Designing a minibinder against a bacterial Rieske domain-containing protein

The surface we looked at lay along the edge of a strand and across the neighbouring loops of a bacterial Rieske domain-containing protein. It offered exposed backbone, aromatic rings and a few charged side chains, and a 67-residue minibinder covered it. Every structure and binding outcome here was computed, and none was measured in an experiment.

The target sequence was: MRQASVLPYLVLAGMGMLAMASSCRKPTTGGVPPVSVDISINVNNPAYADLAVTGGWLYLSGGSQGLIVYRSGPSDFVALDRHCTYQTANLCRVHVDSSQVIARDTTCCGSAFLITDGSLVQGPAALNLQRYSTSFNGTVLRIFN

The starting binder was: QKYPVKVYFDDDNGYISFIFEYEADSPSDFKKAKEELEKLNKDYEIEGEIENKDDDKEFIIAFKKKQ

In silico complex, binder last:
């Protein structure tokens, strides 16, 4: 046999390593990408003045595509990711409309959600907005997952 | 174009505020303004960033005292 007997095993090692690099991806079906959130804000800072009254809301940086923070009661807050839940790879954001209680994906698909709890009210999305945990001690609002 | 950023520093018993203006050449130019503000305020760190409801190039930044 000529020189072919010296080369038979070199190809397998390189291919094995390449396959391992791509095999650990979690499937993400229908949902917003998981992002670690742990934000604490002093609601007495004038920067957050829109949260001073029940029914107030603001856009806070955080999460996947930004947050809607809504004060639902004297001690109660809702924190929602603005990442539209339709075709989440497109990174489309919702905006609160003139009603002050509906967030809409006006740029991509037209889906609509309540800011009071993230509930879907109009498709094509089929999932609620991603909601984060909140705790409030009377001064500091913590938003986390 | 120039866009205002209101800045609020939490100083125990009150708040100090000023306006910083930045020029936006692209939607991502705000990152540079944040970096400049952090350099000017060594005793503080960003607590929160609030996007304006009608213009995503206008922001309020809240700073809290480090410690």
């Amino acid at each position: 046999m000529r020189q072919a007997s010296v080369l038979p095993y070199l190809v397998l090692a390189g291919m094995g390593m390449l396959a391992m690099a791509s095999s650990c991806r979690k499937p993400t079906t229908g949902g917003v990408p998981p992002v670690s959130v742990d934000i604490s804000i002093n609601v007495n800072n004038p920067a957050y003045a829109d949260l001073a009254v029940t029914g107030g809301w603001l856009y806070l940086s955080g999460g996947s595509q930004g947050l809607i923070v809504y004060r639902s009661g004297p001690s109660d807050f809702v924190a929602l990711d603005r990442h539209c839940t339709y075709q989440t790879a497109n990174l489309c954001r919702v905006h609160v409309d003139s009603s002050q209680v509906i967030a809409r994906d006006t740029t991509c698909c037209g889906s609509a959600f309540l800011i009071t709890d993230g509930s879907l009210v109009q498709g094509p999305a089929a999932l609620n907005l991603q909601r984060y945990s909140t705790s409030f001690n009377g001064t500091v609002l913590r938003i986390f997952n | 174009q120039k866009y205002p950023v209101k800045v609020y520093f939490d100083d125990d018993n009150g708040y100090i505020s000023f306006i910083f203006e930045y020029e936006a050449d692209s939607p991502s130019d705000f990152k540079k303004a944040k970096e400049e503000l952090e350099k000017l305020n060594k005793d503080y760190e960003i607590e929160g960033e609030i996007e304006n409801k009608d213009d995503d190039k206008e922001f309020i930044i809240a700073f809290k005292k480090k410690q």

The binder's third strand ran alongside the target, its Glu49 and Glu51 pairing backbone to backbone with target Ser61 and Tyr59. Its first, second and fourth strands reached the target loop from Asn44 to Tyr48. Every mutation was in the binder, and each design was built on the best design so far, initially this starting sequence.

1. We began with Glu47Tyr + Ala62Ser. Binder Glu47 had rested against target Ile41 and Tyr48, hydrogen bonding to Tyr48 and the Asn42 backbone, while binder Ala62 also touched Tyr48. The pair appeared strongly detrimental to predicted binding. No reliable placement of the binder emerged. A bulky ring may have been a poor substitute for the carboxylate, though the serine could also have contributed.

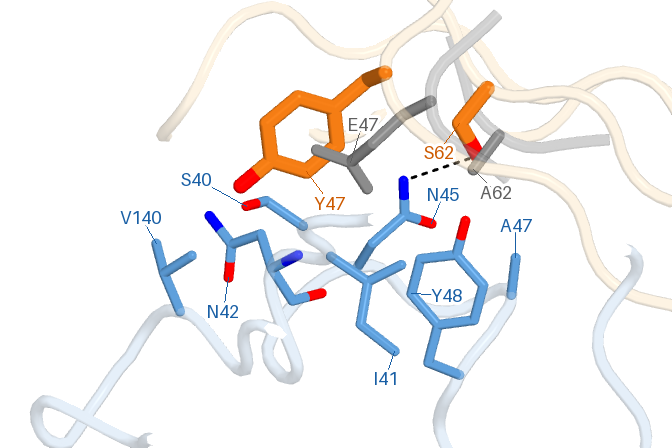
Glu47Tyr + Ala62Ser near target Ile41, Asn42 and Tyr48, with old side chains in gray, new ones in orange and target residues in blue. In every panel, a dashed line is a polar contact in that particular model; some don't hold up in repeat predictions, and the text doesn't count them.

2. Next came Tyr8Phe + Ile50Phe. Binder Tyr8 had lain on target Pro46 and Ala47, and binder Ile50 among target Ala47, Tyr48 and Leu58. Predicted binding strength seemed far lower than for the best design so far. Phe8 made no lasting contact, and Phe50 exchanged target Leu58 for Tyr59 and Leu60. The binder moved and its Glu51 lost backbone pairing with target Tyr59, perhaps because the larger ring pushed the strands apart.

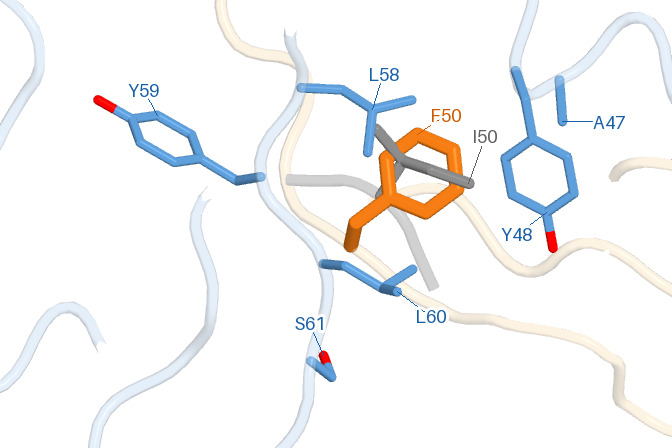
Ile50Phe among target Ala47, Tyr48, Leu58, Tyr59 and Leu60.

3. In Ile60Lys + Phe63Ala, both mutations fell on the fourth strand, where Ile60 had touched target Ala47 and Phe63 had grazed target Asn45. The affinity prediction was a steep decline. Lys60 still reached Ala47 and the Ala63 backbone hydrogen bonded to Asn45, but binder Tyr8 came off the target loop. Losing two hydrophobic side chains may have unsettled the sheet that presented it.

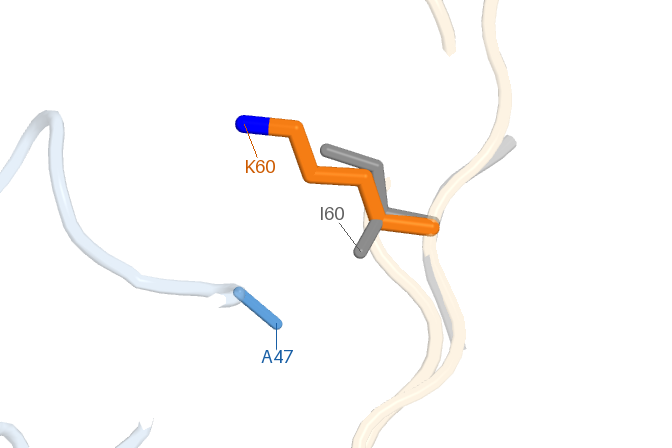
Ile60Lys beside target Ala47.

4. Glu51Asn + Ala62Thr changed the binder's neighbour of target Tyr48, along with a glutamate that lay on target Tyr59 and formed salt bridges with Arg82 and Arg93. Taken together, they appeared to disfavor binding in the prediction. Asn51 kept the backbone pairing and packing but lost the salt bridges. Thr62 gained a hydrogen bond to Tyr48, and binder Asp56 picked up Arg82 and target His95 as the pose changed, which apparently did not compensate.

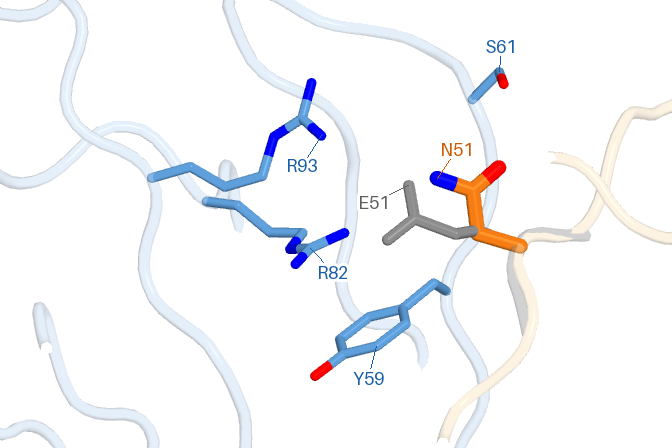
Glu51Asn with target Tyr59, Ser61, Arg82 and Arg93.

5. Glu47Met + Glu49Ile replaced two acids on the third strand. Glu47 had hydrogen bonded to target Asn42 and Tyr48, and Glu49 had held target Ser61 through both backbone and side chain. The combination appeared highly detrimental to modelled binding, and the binder found no convincing pose. Neither new side chain could replace a carboxylate's hydrogen bonds, a plausible cause.

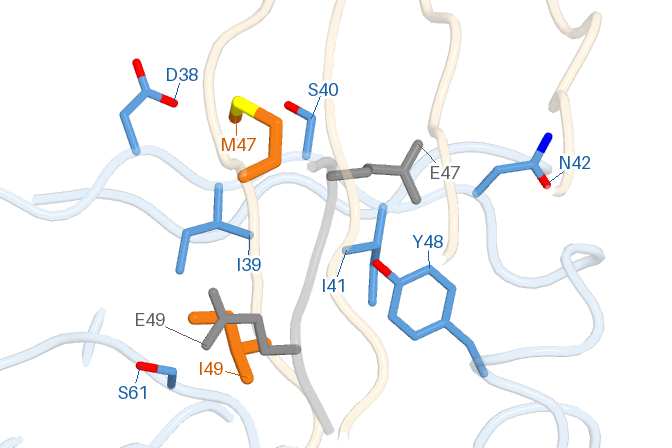
Glu47Met + Glu49Ile near target Ile41, Asn42, Tyr48 and Ser61.

6. With Tyr8Phe + Glu51Thr we returned to the ring on target Pro46 and Ala47 and the acid facing the target's arginines. Computed binding strength seemed lower than for the best design so far. Phe8 retained only Pro46, and Thr51 stayed paired with target Tyr59 without the salt bridges. Binder Asp56 again took up Arg82, suggesting that this patch attracted negative charge.

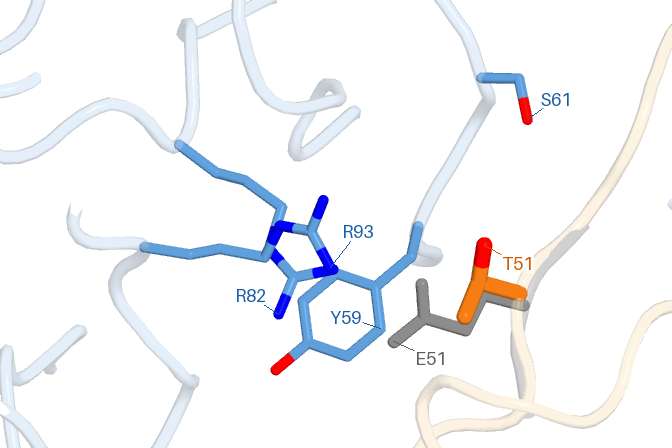
Glu51Thr with target Tyr59, Ser61, Arg82 and Arg93.

7. Ile50Val + Lys53His shortened two side chains. Ile50 had contacted target Ala47, Tyr48 and Leu58, while Lys53 had formed a salt bridge with target Asp50, lain against Trp57 and hydrogen bonded to its backbone. Predicted affinity fell sharply. Val50 no longer reached Ala47, and His53 kept only the packing on Trp57. Lost reach and lost charge could both have mattered.

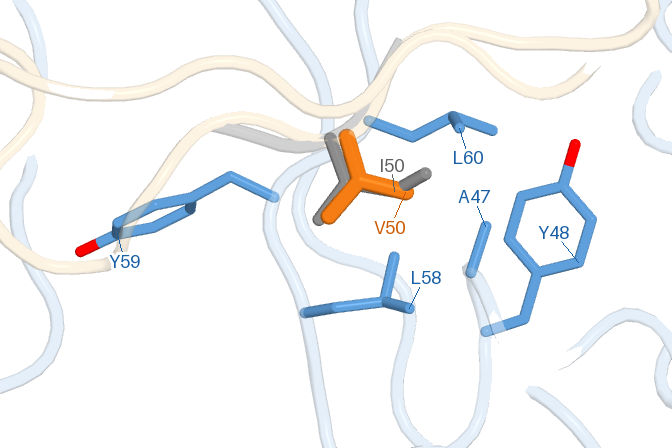
Ile50Val among target Ala47, Tyr48 and Leu58.

8. Asp10Ala + Lys53Glu removed an acid with no lasting target contact and reversed the charge facing target Asp50 and Trp57. As a pair, they appeared to disfavor predicted binding. Ala10 brushed target Asn45, while Glu53 left the lysine's partners and hydrogen bonded to target Tyr59 and His95. Repulsion from Asp50 may have redirected it, with the new bonds softening the loss.

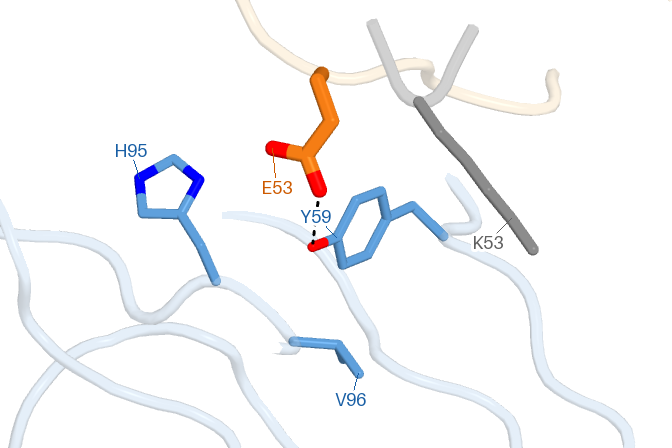
Lys53Glu near target Tyr59, His95 and Val96, with the old binder laid onto the new pose.

9. Then came Tyr15His + Lys53Ile. Binder Tyr15 had covered target Asn44, Asn45 and Pro46, and Lys53 had engaged target Asp50 and Trp57. These mutations appeared very detrimental to computed binding. His15 touched only Pro46, and Ile53 leaned on target Trp57 and Tyr59 without polar bonds. A smaller ring and a missing charge probably loosened separate parts of the interface.

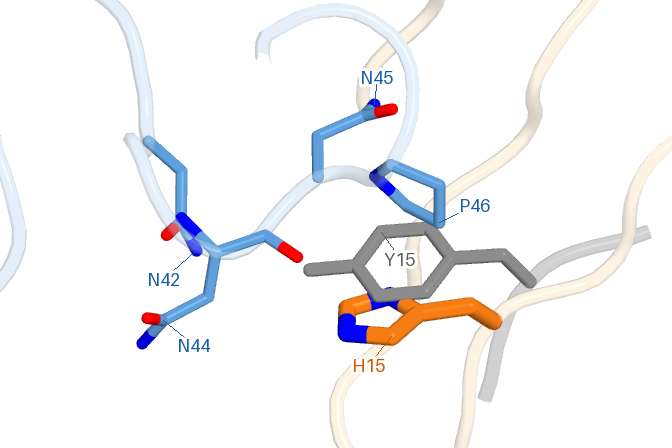
Tyr15His beside target Asn44, Asn45 and Pro46.

10. Glu51Tyr + Lys53His altered the binder's partners for target Arg82, Arg93 and Asp50. Modelled binding strength seemed much lower than for the best design so far. Tyr51 stayed paired with target Tyr59, and His53 hydrogen bonded to Asp50 and the Trp57 backbone, but neither formed a salt bridge. Binder Tyr15 also slipped off target Asn44 and Pro46. Hydrogen bonds apparently could not stand in for charge pairing here.

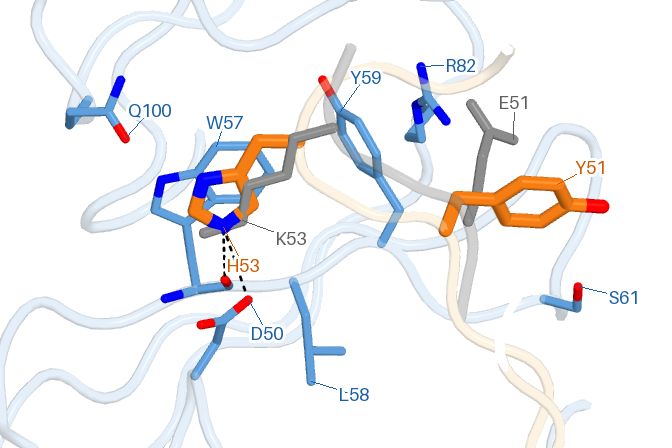
Glu51Tyr + Lys53His near target Asp50, Trp57, Tyr59 and Arg82.

11. Glu51Ile + Ile60Thr changed the acid between target Tyr59 and the arginines, and the hydrophobic side chain on target Ala47. The affinity prediction was a decline. Thr60 still touched Ala47, whereas Ile51 kept only its backbone pairing with Tyr59. The lost salt bridges, the lost packing on Tyr59 and the more polar threonine were all possible causes.

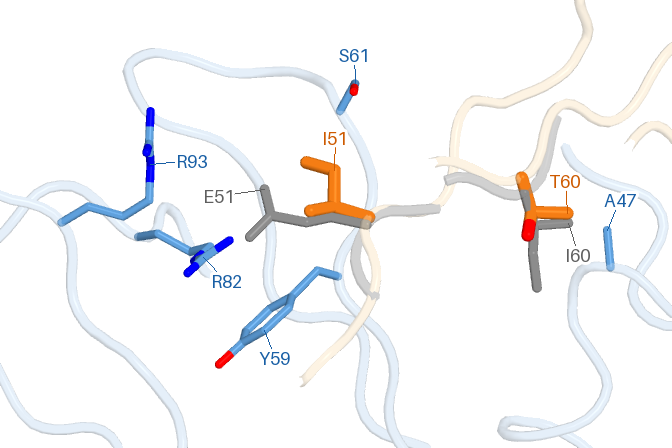
Glu51Ile + Ile60Thr with target Ala47, Tyr59, Arg82 and Arg93.

12. Tyr8Gln + Ile50Leu removed the ring from target Pro46 and Ala47 and reshaped the side chain next to target Tyr48 and Leu58. Together they appeared to disfavor predicted binding strongly. Leu50 kept the isoleucine's partners, but Gln8 had no stable contact, and the side chain of binder Glu49 left target Ser61. The missing ring was the more visible defect, although leucine's different branching may have helped move the binder.

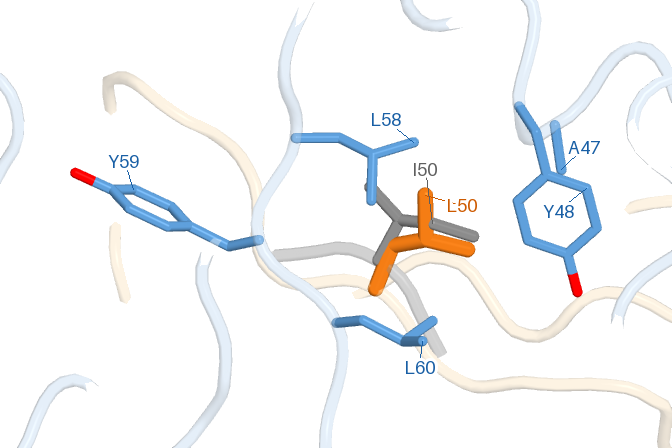
Ile50Leu among target Ala47, Tyr48 and Leu58.

13. Tyr8Ile + Asp10Tyr moved a tyrosine along the first strand, from a position touching target Pro46 and Ala47 to one without lasting contact. The exchange appeared detrimental to modelled binding. Ile8 lost touch with the target, Tyr10 settled on Pro46, and binder Tyr15 lost target Asn44. The relocated ring seemingly did only part of the original's job.

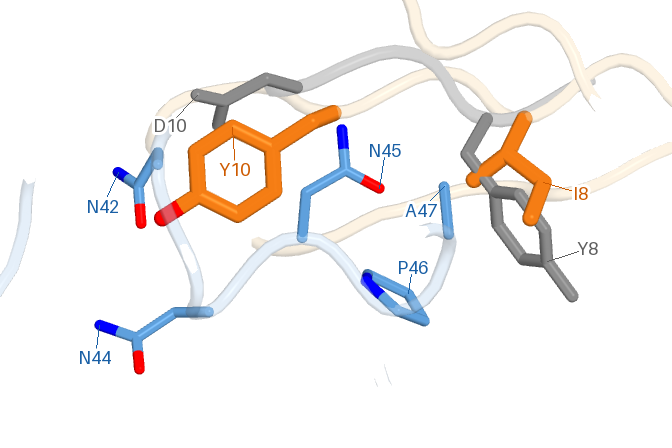
Tyr8Ile + Asp10Tyr near target Asn44, Pro46 and Ala47.

14. Glu47Asp + Lys53Val shortened the acid bonded to target Asn42 and Tyr48 and replaced the lysine at target Asp50 and Trp57. Predicted binding strength seemed far below that of the best design so far. The complex had no dependable arrangement. Aspartate kept the charge but may have lacked the reach, though the loss of the lysine prevented a clean test.

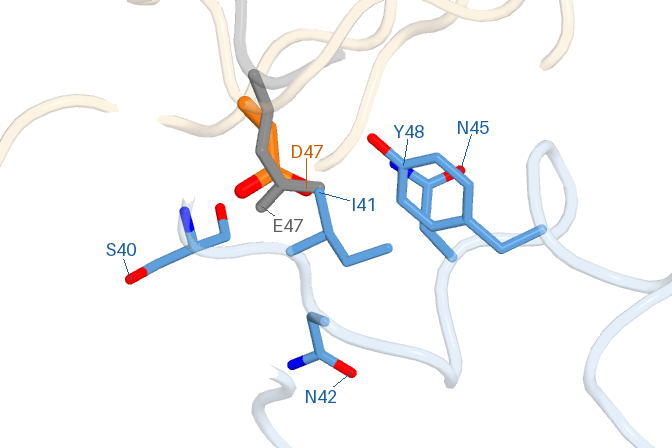
Glu47Asp near target Ile41, Asn42 and Tyr48.

15. Tyr8Ser + Lys53Tyr took a ring away from target Pro46 and Ala47 and put one in place of the lysine facing target Asp50 and Trp57. Computed affinity dropped steeply, and the binder could not be placed with confidence. Serine was probably too small to cover the loop, and tyrosine offered the aspartate no positive charge.

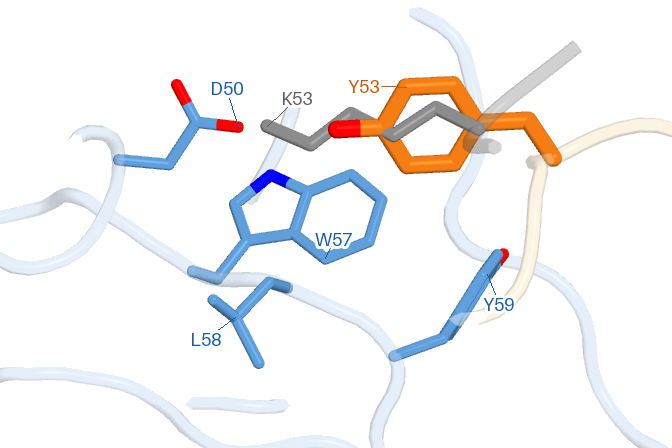
Lys53Tyr near target Asp50, Trp57 and Tyr59.

16. Asp10Asn + Tyr15Trp neutralized an acid with no regular target partner and enlarged the ring over target Asn44, Asn45 and Pro46. Taken as a pair, they appeared to disfavor computed binding. Trp15 covered the same residues and Asn10 stayed clear of the target, so the contacts did not explain the result, although the pose moved.

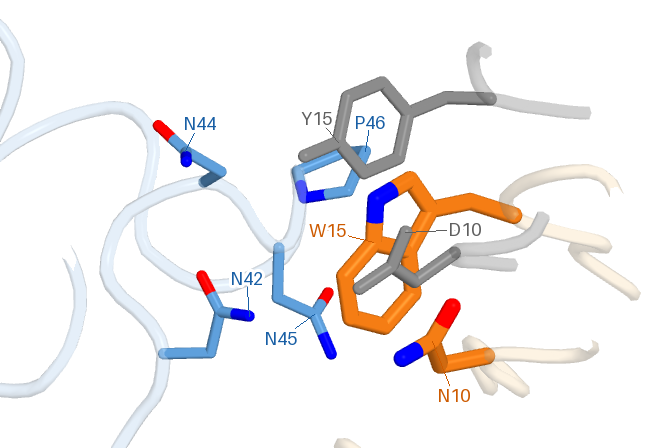
Asp10Asn + Tyr15Trp beside target Asn44, Asn45 and Pro46.

17. Glu51Leu + Ile60Thr revisited the acid at target Tyr59, Arg82 and Arg93 and the isoleucine on target Ala47. The pair appeared detrimental to predicted binding. Thr60 kept its contact, and Leu51, unlike Ile51 in design 11, preserved the packing on Tyr59. That left the missing salt bridges or the shared threonine as likelier explanations. The starting sequence remained the best design so far.

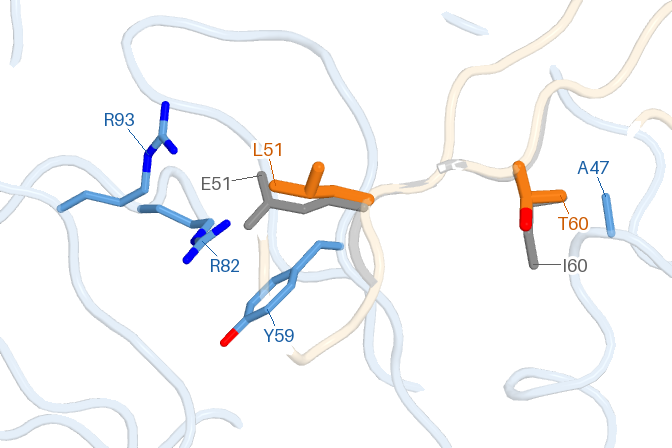
Glu51Leu + Ile60Thr with target Ala47, Tyr59, Arg82 and Arg93.

18. Ala33Leu + Asn52Gly changed a helix residue with no lasting target contact and a loop residue that grazed target Tyr59. Predicted binding strength seemed higher than for the best design so far, and both mutations were carried forward. Neither gained a contact, and binder Glu49 lost its side-chain hydrogen bond to target Ser61 as the pose shifted. The contacts therefore offered no explanation. Leucine may have stabilized the fold, or glycine eased the loop between binder Glu51 and Lys53.

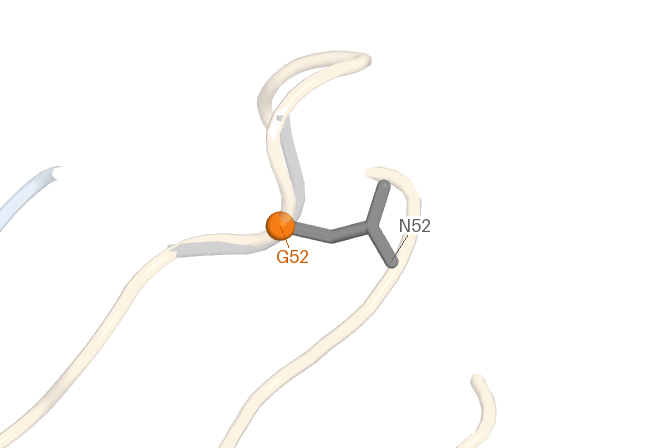
Asn52Gly in the binder, with no target residue close enough to be drawn.

19. Asp10Pro + Tyr15Phe was built on design 18, where binder Asp10 lightly touched target Asn42 and Asn45, and binder Tyr15 covered target Asn44, Asn45 and Pro46. The affinity prediction was an improvement, and both mutations were kept. Phe15 covered the same residues without the hydroxyl, while Pro10 made no persistent contact. Proline may have stiffened the backbone, or the less polar ring may have been easier to bury, but the contacts did not settle it.

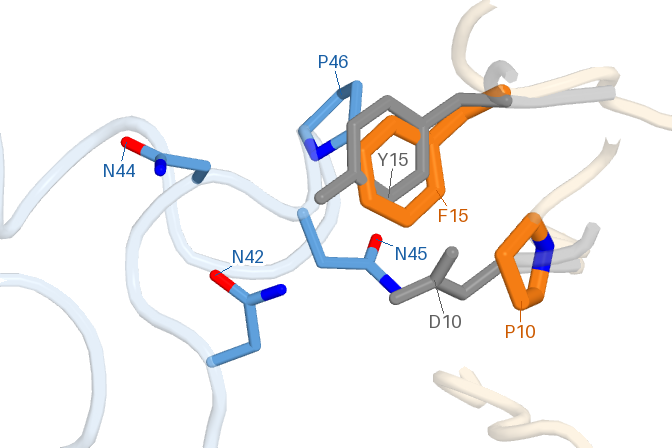
Asp10Pro + Tyr15Phe beside target Asn42, Asn44, Asn45 and Pro46.

Design 19 was the best overall. It carried Asp10Pro + Tyr15Phe + Ala33Leu + Asn52Gly, had a confidently modelled interface, and was predicted to bind better than the start.

Its sequence was: QKYPVKVYFPDDNGFISFIFEYEADSPSDFKKLKEELEKLNKDYEIEGEIEGKDDDKEFIIAFKKKQ

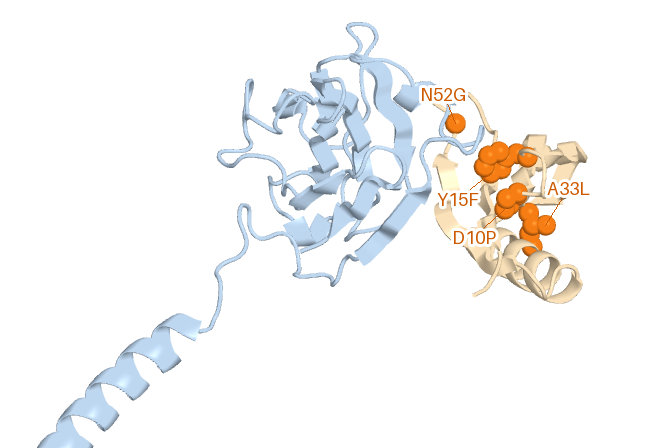
The whole final complex, with the target in pale blue, the binder in pale orange and side chains that differ from the start as orange spheres.

So what did this target want? Mutations always came in pairs, so preferences at single positions remained inferences. The predictions favored a binder strand paired with target Tyr59 and Ser61, with the backbone of binder Gly48 bonded to target Tyr48. Along that strand and the following loop, they favored long, charged side chains: Glu47 for target Asn42 and Tyr48, Glu51 for target Arg82 and Arg93, and Lys53 for target Asp50 and Trp57. At binder Glu49, the side-chain hydrogen bond seemed dispensable.

They also favored closely fitted hydrophobic packing. Binder Ile50 sat among target Ala47, Tyr48 and Leu58, supported by binder Ile60 on Ala47 and a small binder Ala62 on Tyr48. The target loop around Pro46 was best covered by tyrosine at binder position 8 and a six-membered aromatic ring at position 15.

What the predictions argued against was shortening, neutralizing or reversing the charges at binder positions 47, 51 and 53, reshaping Ile50, or replacing Tyr8, even when new contacts appeared elsewhere. The favored designs left those residues in place and made their changes around them.